# Fitting a minibinder to a surface of rings and charges

How can a small helical protein cover greasy aromatic rings while also satisfying the charged groups beside them? That is the problem posed by this site on a DUF1638 domain-containing protein from an Acidimicrobiaceae bacterium, where tyrosines and phenylalanines lie among aspartates and glutamates.

Target sequence: MIDSSINSLSVSDGRVLDIIACGAIASSVREIAKRRGWSVEIHALSALLHDRPEKIANEVEGIASRLISEGKWVAVAYADCGTYGEIDRVCSDLGIGRLSGLHCYDVFAGKTMIEKIFDSEPGTYLLTDFLVRSFNKTVVKELGLDRFPELVWDYFGQYKRVLWLKQGSDPSLDAKAEEVAELLGLPLEVFETTDSGLEYELEKLYCNNYADGGTVKDTEMSLTAGSTW

Starting binder, 82 residues: SAEEERDRMLRALDQLLARRAETDPEGKLVRFQVRQFVLQDRPSAAELRRIFGGIDPSDSEEAQFRAIARRMRALRAELRAR

Co-folded model of the target and the binder:
């Protein structure tokens, strides 16, 4: 006989997960949470912090510590993102979870697929929907390619293709991706990832936080994964 | 652990390169190249020691940067030959 009290707990029962997110993926996080009916509060950090990864861990620590002191449940929507273990230290110290992987490319496409992509063509330059949309404001500006277009060869002359890891279906990005590839002097290829990899990682964080809340729900889900009454 | 050693080496490399990149266009380029290499090749601690080992941390930052840049040039030549 299945215990009906297991079903009395609701994932949407007023409990809010506060998510500290990279600005490069915050829109995707918001869309996924809305689509799944998750109660979340999103704290987006600038995507420009990727140029200053030493600041990522400190910024995440500051916000997460404050939210935890306010009694909030907190998760981190960052991969390692160039912190080389510092974001893991912060998350471990505070007892909170983050997205797995080295970079958001791993999150969207999966680590194994990213490895296969580079094994088949090492001269691959990756884009995401965010990078396609923001290329001029991020990569072009940070590398000075708007002022010194001759530097394109110095930065990208070793590459053989641009591979767009495409998450969504925004048709305006198709033309922008072609413009990016033309700027770099490289052929464009598309690999449709969707946002399901990110959704999977976020679901792990969302469910894990309910388990940490000490309810019967996580223990029951664990026990019923392969059980019957 | 090997993962912790890798992380320490990568942080040290990026910290030096980030300081250089603030004022030197070559520093910015080398930092980009190192970050792309790490993303793409996902080097182990052993591979990092093969490529960047032997750079004396007691040398000036200029000397350390020049050694990094030289090794990055050699690595890029290796990758082009593939």

Structures and binding changes alike are computed, not measured. Each trial makes several substitutions in the template, the best binder so far.

## Ala7, Tyr32, Met33 and Met42

Would a variant with alanine in place of Asp7, tyrosine in place of Phe32, methionine in place of Gln33 and methionine in place of Arg42 be preferred? No, the template is predicted to bind far better.

The variant finds no reliable placement. In the template, Phe32 on binder helix 2 nestles against target Leu143, Tyr155 and Phe156, while the loop residue Arg42 pairs with target Asp106. Adding a hydroxyl to that greasy contact could hurt, as could removing the charge.

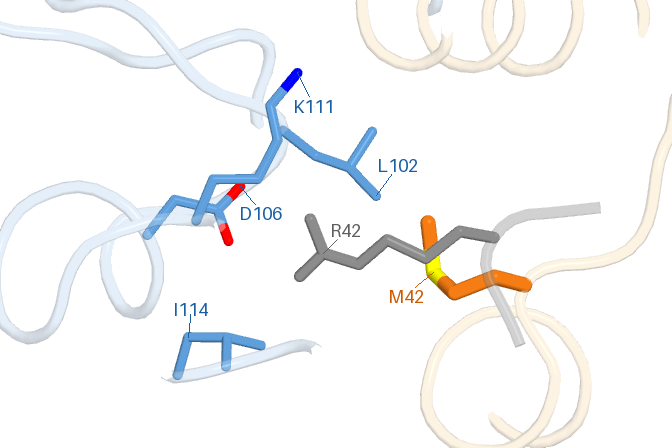
Methionine in place of Arg42, overlaid on the template's pose near target Leu102 and Asp106, with the old side chain gray, the new orange and target residues blue. In every panel, a dashed line is a polar contact in that particular model; the discussion ignores those that don't recur across predictions.

## Ala39, Ser40 and His76

Should we expect alanine in place of Leu39, serine in place of Gln40 and histidine in place of Arg76 to change binding? They should leave it about intact.

On helix 2, Ala39 keeps target His103 but loses Tyr105, and Ser40 keeps target Phe118 but loses a backbone hydrogen bond. His76 still meets target Gln158. A new salt bridge from binder Arg31 to target Glu54 may compensate. The template stays.

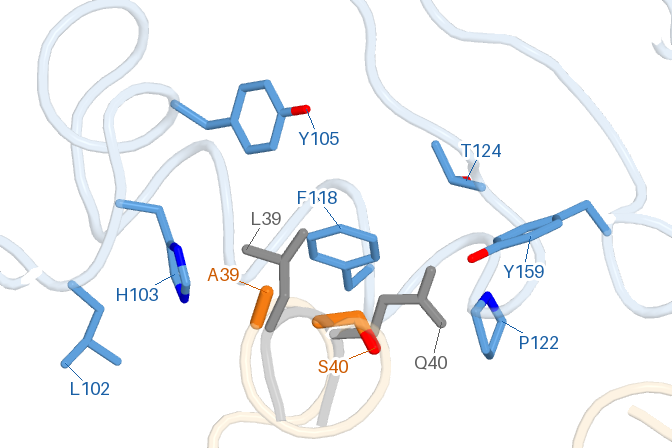
Alanine in place of Leu39 and serine in place of Gln40, near target His103, Tyr105 and Phe118.

## Ile7, Asn28, Asn29 and Val32

With isoleucine in place of Asp7, asparagine in place of both Lys28 and Leu29, and valine in place of Phe32, does the binder gain or lose affinity? It is predicted to lose a great deal.

No convincing complex emerges. Binder Leu29 and Phe32 both cover target Tyr155 in the template, and smaller or polar replacements plausibly leave that ring poorly covered.

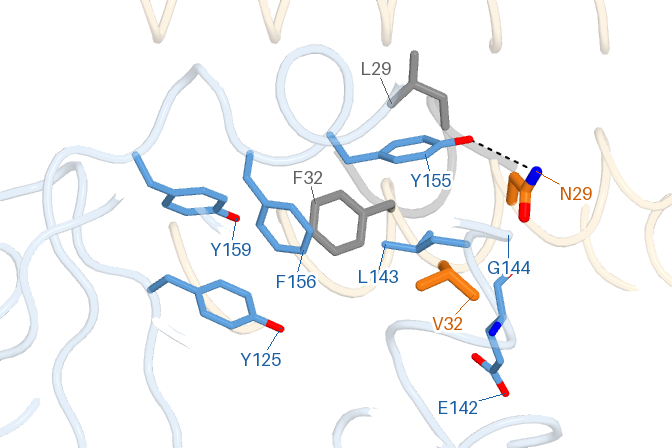
Valine in place of Phe32 and asparagine in place of Leu29, near target Leu143, Tyr155 and Phe156.

## Ile10, Met32, Ile36 and Asn80

What happens with isoleucine in place of Leu10, methionine in place of Phe32, isoleucine in place of Gln36 and asparagine in place of Arg80? Predicted binding falls sharply.

The binder shifts. Ile10 retains target Tyr84, but Met32 misses Phe156, Ile36 cannot hydrogen-bond to Tyr159, and Asn80 only grazes Gln158. Greasiness alone seems a poor replacement for shape and polar pairing.

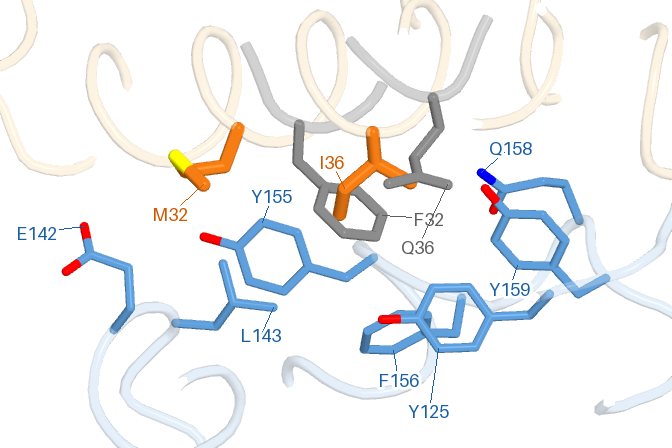
Methionine in place of Phe32 and isoleucine in place of Gln36, near target Tyr155, Phe156 and Tyr159.

## Asp35, Leu36 and Ile40

Would aspartate in place of Arg35, leucine in place of Gln36 and isoleucine in place of Gln40 tighten or loosen the grip? They are predicted to loosen it greatly.

The variant has no dependable pose. All three original side chains make hydrogen bonds from helix 2, and Arg35 also pairs with target Asp51, which an aspartate would probably repel.

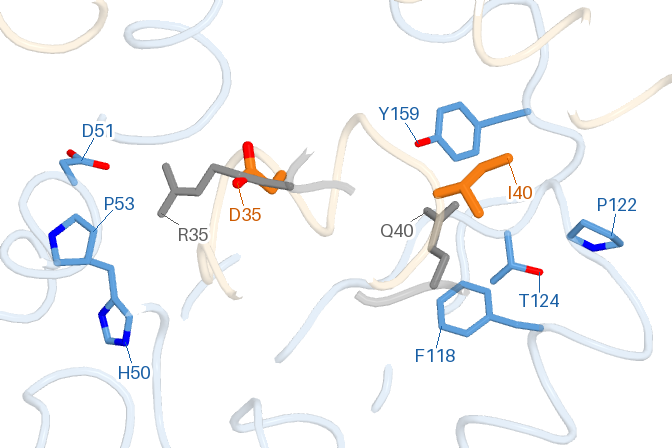
Aspartate in place of Arg35 and isoleucine in place of Gln40, near target Asp51 and Phe118.

## Asp10, Gln29, Gln35 and Tyr38

Could aspartate in place of Leu10, glutamine in place of both Leu29 and Arg35, and tyrosine in place of Val38 weaken the interaction? Yes, they likely do.

Tyr38 gains a hydrogen bond to target Asp80, but Gln35 loses the Asp51 salt bridge and Gln29 loses Asp154. Asp10 puts a charge against target Tyr84, where leucine's hydrocarbon probably fits better.

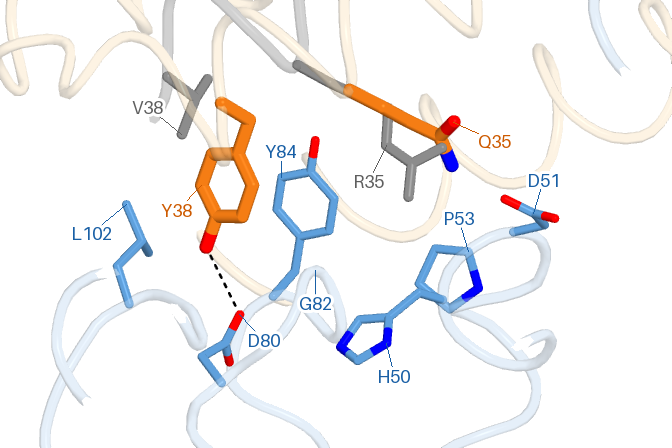
Tyrosine in place of Val38 and glutamine in place of Arg35, near target Asp51, Asp80 and Tyr84.

## Arg3, Asn7 and Ser40

Would a variant with arginine in place of Glu3, asparagine in place of Asp7 and serine in place of Gln40 be preferred? Yes, it is predicted to bind better, and it becomes the template.

On helix 1, Arg3 brushes target Asp88, Asn7 keeps Tyr84, and binder Arg6 now reaches target Trp229. Ser40 again holds Phe118 without the hydrogen bond. Shedding two negative charges near an acidic surface may help, though no substitution is isolated.

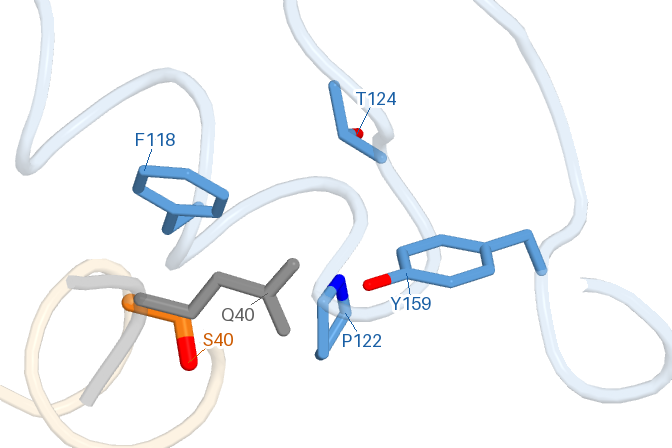
Serine in place of Gln40, near target Phe118 and Thr124.

## Asn14, Ile32 and Trp38

Should we expect asparagine in place of Asp14, isoleucine in place of Phe32 and tryptophan in place of Val38 to change binding? Yes, much for the worse, by prediction.

Asn14 and Trp38 both lie against target Tyr84, but the binder shifts. Ile32 meets target Thr138 instead of the aromatic cluster, suggesting that a branched side chain cannot stand in for the flat ring.

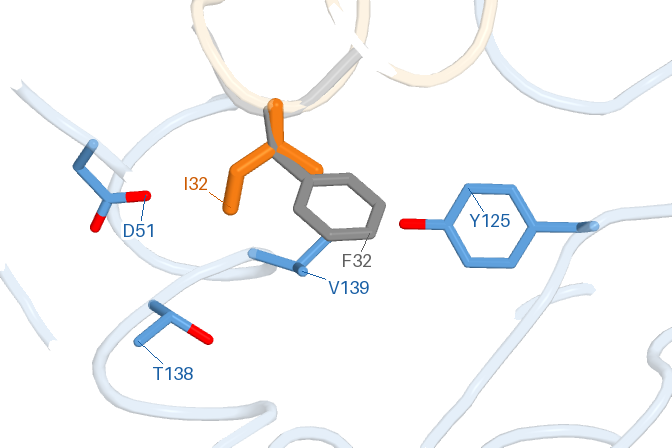
Isoleucine in place of Phe32, near target Tyr125 and Thr138, with the old binder overlaid on the new pose.

## Ile11, Ile29, Tyr35 and Tyr42

With isoleucine in place of both Arg11 and Leu29, and tyrosine in place of both Arg35 and Arg42, is affinity gained or lost? Much is lost, in the prediction.

Three salt bridges disappear, including Arg11's link from helix 1 to target Glu86. The binder docks differently, with neither isoleucine engaged. The tyrosines hydrogen-bond to target His103 and the Glu142 backbone, apparently too little compensation.

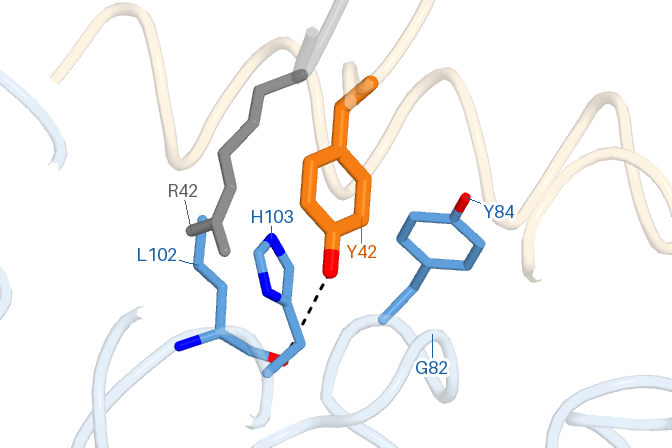
Tyrosine in place of Arg42, near target Leu102 and His103, with the old binder overlaid on the new pose.

## Tyr25, Gln35 and Tyr42

What happens with tyrosine in place of Pro25, glutamine in place of Arg35 and tyrosine in place of Arg42? Binding likely stays put, and so does the template.

The salt bridges to target Asp51 and Asp106 go. However, Tyr25 on helix 2 spreads over target Leu151 and Tyr155 and hydrogen-bonds to Asp154, which may offset the loss.

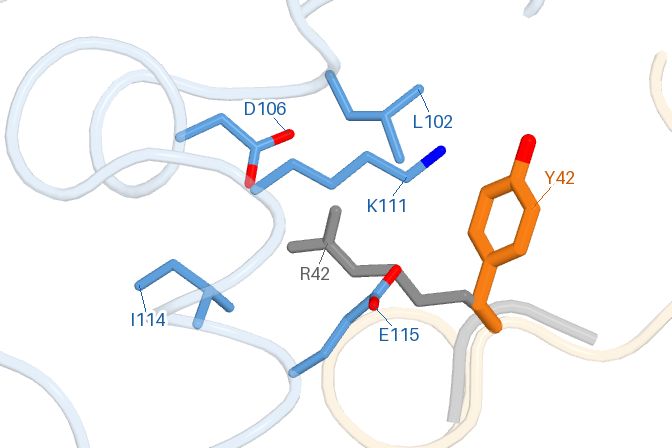
Tyrosine in place of Arg42, near target Leu102 and Asp106.

## Leu3, Met7 and Glu10

Would leucine in place of Arg3, methionine in place of Asn7 and glutamate in place of Leu10 tighten or loosen the grip? The modelled grip loosens drastically.

The binder adopts another pose, with Leu3 on target Leu102 and both Met7 and Glu10 on Tyr84. As with Asp10, an acid against that ring is a plausible liability.

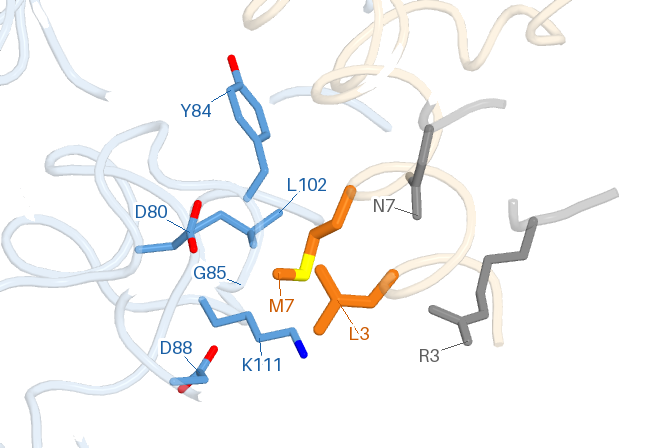
Leucine in place of Arg3 and methionine in place of Asn7, near target Tyr84 and Leu102, with the old binder overlaid on the new pose.

## Tyr34, Ser56, Val76 and Ala78

Could tyrosine in place of Val34, serine in place of Asp56, valine in place of Arg76 and alanine in place of Glu78 weaken the interaction? Unlikely; they should strengthen it, and this variant becomes the template.

Tyr34 only skims target Tyr84, Val76 keeps Gln158, and the other two make no lasting contact. Binder Leu79 now meets target Pro122 and Gln158, and Gln36 meets Tyr125. Helix 4 may settle closer, but the substituted residues' own contacts explain little.

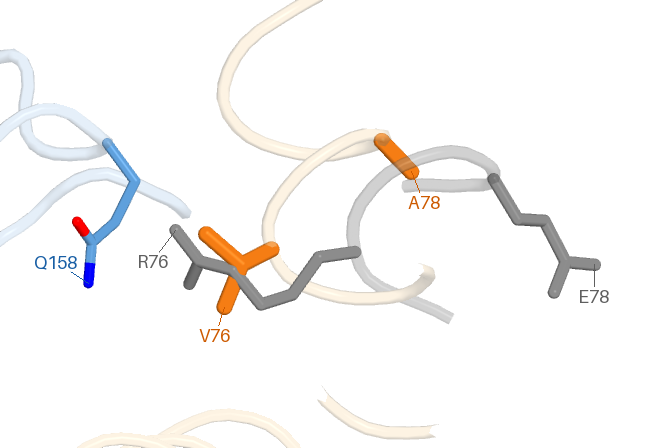
Valine in place of Arg76 and alanine in place of Glu78, with target Gln158.

## Tyr3, Glu7 and Ile42

Would a variant with tyrosine in place of Arg3, glutamate in place of Asn7 and isoleucine in place of Arg42 be preferred? No; predicted binding is similar, so the template stays.

Tyr3 loses target Trp229, and Ile42 keeps only Leu102. Glu7 approaches the like-charged target Asp80 and Asp88, but its hydrogen bond to the Gly85 backbone may compensate. The Asp106 salt bridge again looks dispensable.

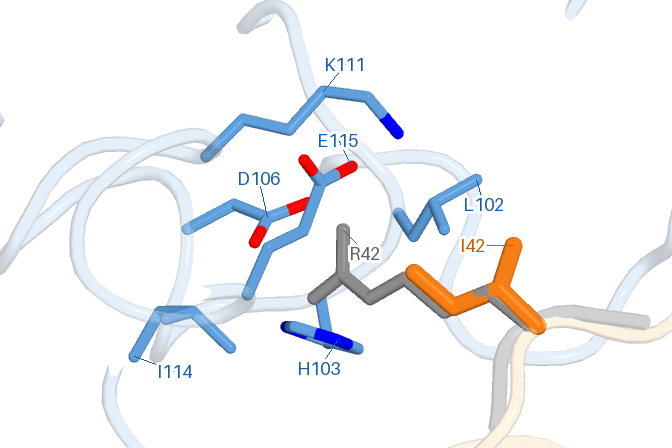
Isoleucine in place of Arg42, near target Leu102, His103 and Asp106.

## Tyr35, Ile42 and Ile76

Should we expect tyrosine in place of Arg35, isoleucine in place of Arg42 and isoleucine in place of Val76 to change binding? Yes, for the worse, as modelled.

Tyr35 gives up the bonds to target His50 and Asp51. Ile76 keeps Gln158, but binder Leu79 and Arg80 lose target Pro122 and Trp153, respectively. Since Ile42 was tolerated before, suspicion falls on the other two or on the combination.

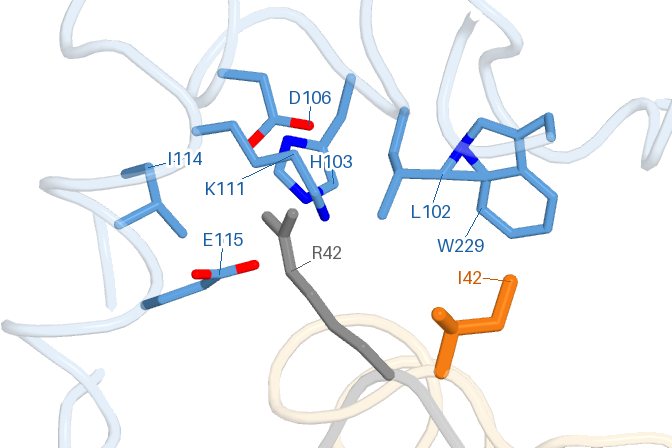
Isoleucine in place of Arg42, with target Leu102, Asp106 and Trp229.

## Phe11, Ile25, His29 and Pro33

With phenylalanine in place of Arg11, isoleucine in place of Pro25, histidine in place of Leu29 and proline in place of Gln33, is affinity gained or lost? A large loss is predicted.

The binder sits differently. Phe11 touches target Tyr84 but cannot pair with Glu86, while Ile25 and His29 disengage. Pro33 meets target Leu143 but may distort helix 2, as proline lacks a backbone hydrogen-bond donor.

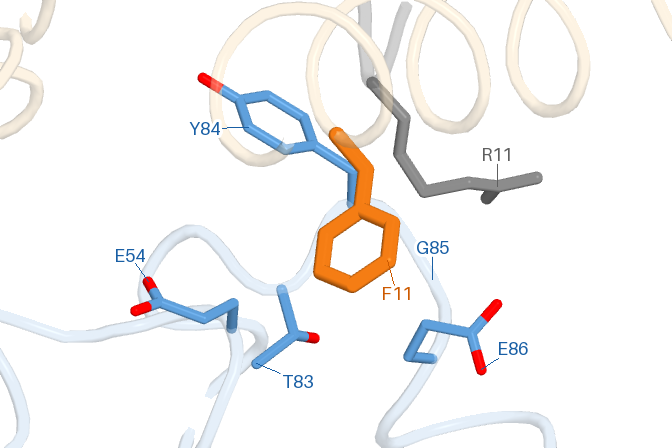
Phenylalanine in place of Arg11, near target Tyr84 and Glu86.

## What the predictions favor

The best design carries Arg3, Asn7, Tyr34, Ser40, Ser56, Val76 and Ala78. It is predicted to bind better than the start, with a confidently modelled interface.

Final binder: SAREERNRMLRALDQLLARRAETDPEGKLVRFQYRQFVLSDRPSAAELRRIFGGISPSDSEEAQFRAIARRMRALVAALRAR

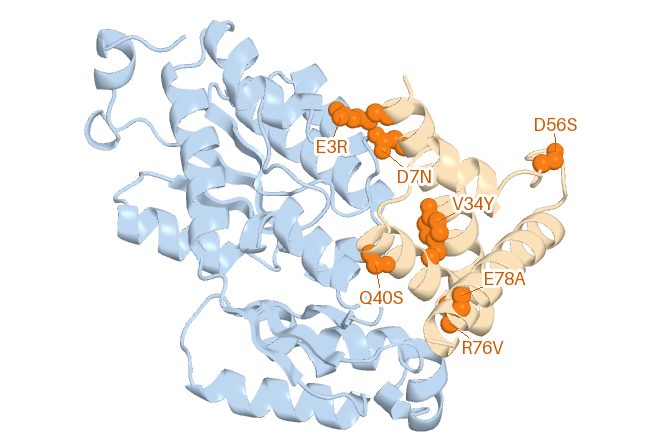
The final complex, target pale blue and binder pale orange, with side chains that differ from the start as orange spheres.

Because substitutions came in groups, each preference is an inference. The predictions favor phenylalanine at binder position 32, against target Tyr125, Leu143, Tyr155 and Phe156, supported by Leu29 and a hydrogen-bonding Gln36. Around target Tyr84, they favor nonpolar Leu10 and Val38, with Arg11 reaching Glu86. Arg35 suits target Asp51, though its loss can apparently be offset, and helix 4 adds Val76, Leu79 and Arg80 around target Gln158.

Binder position 40 accepts a small serine, and position 42 can do without its charge. The changes to avoid are acids at positions 10 and 35, proline in the middle of helix 2, and the loss of Arg11, Leu29, Phe32 or Gln36.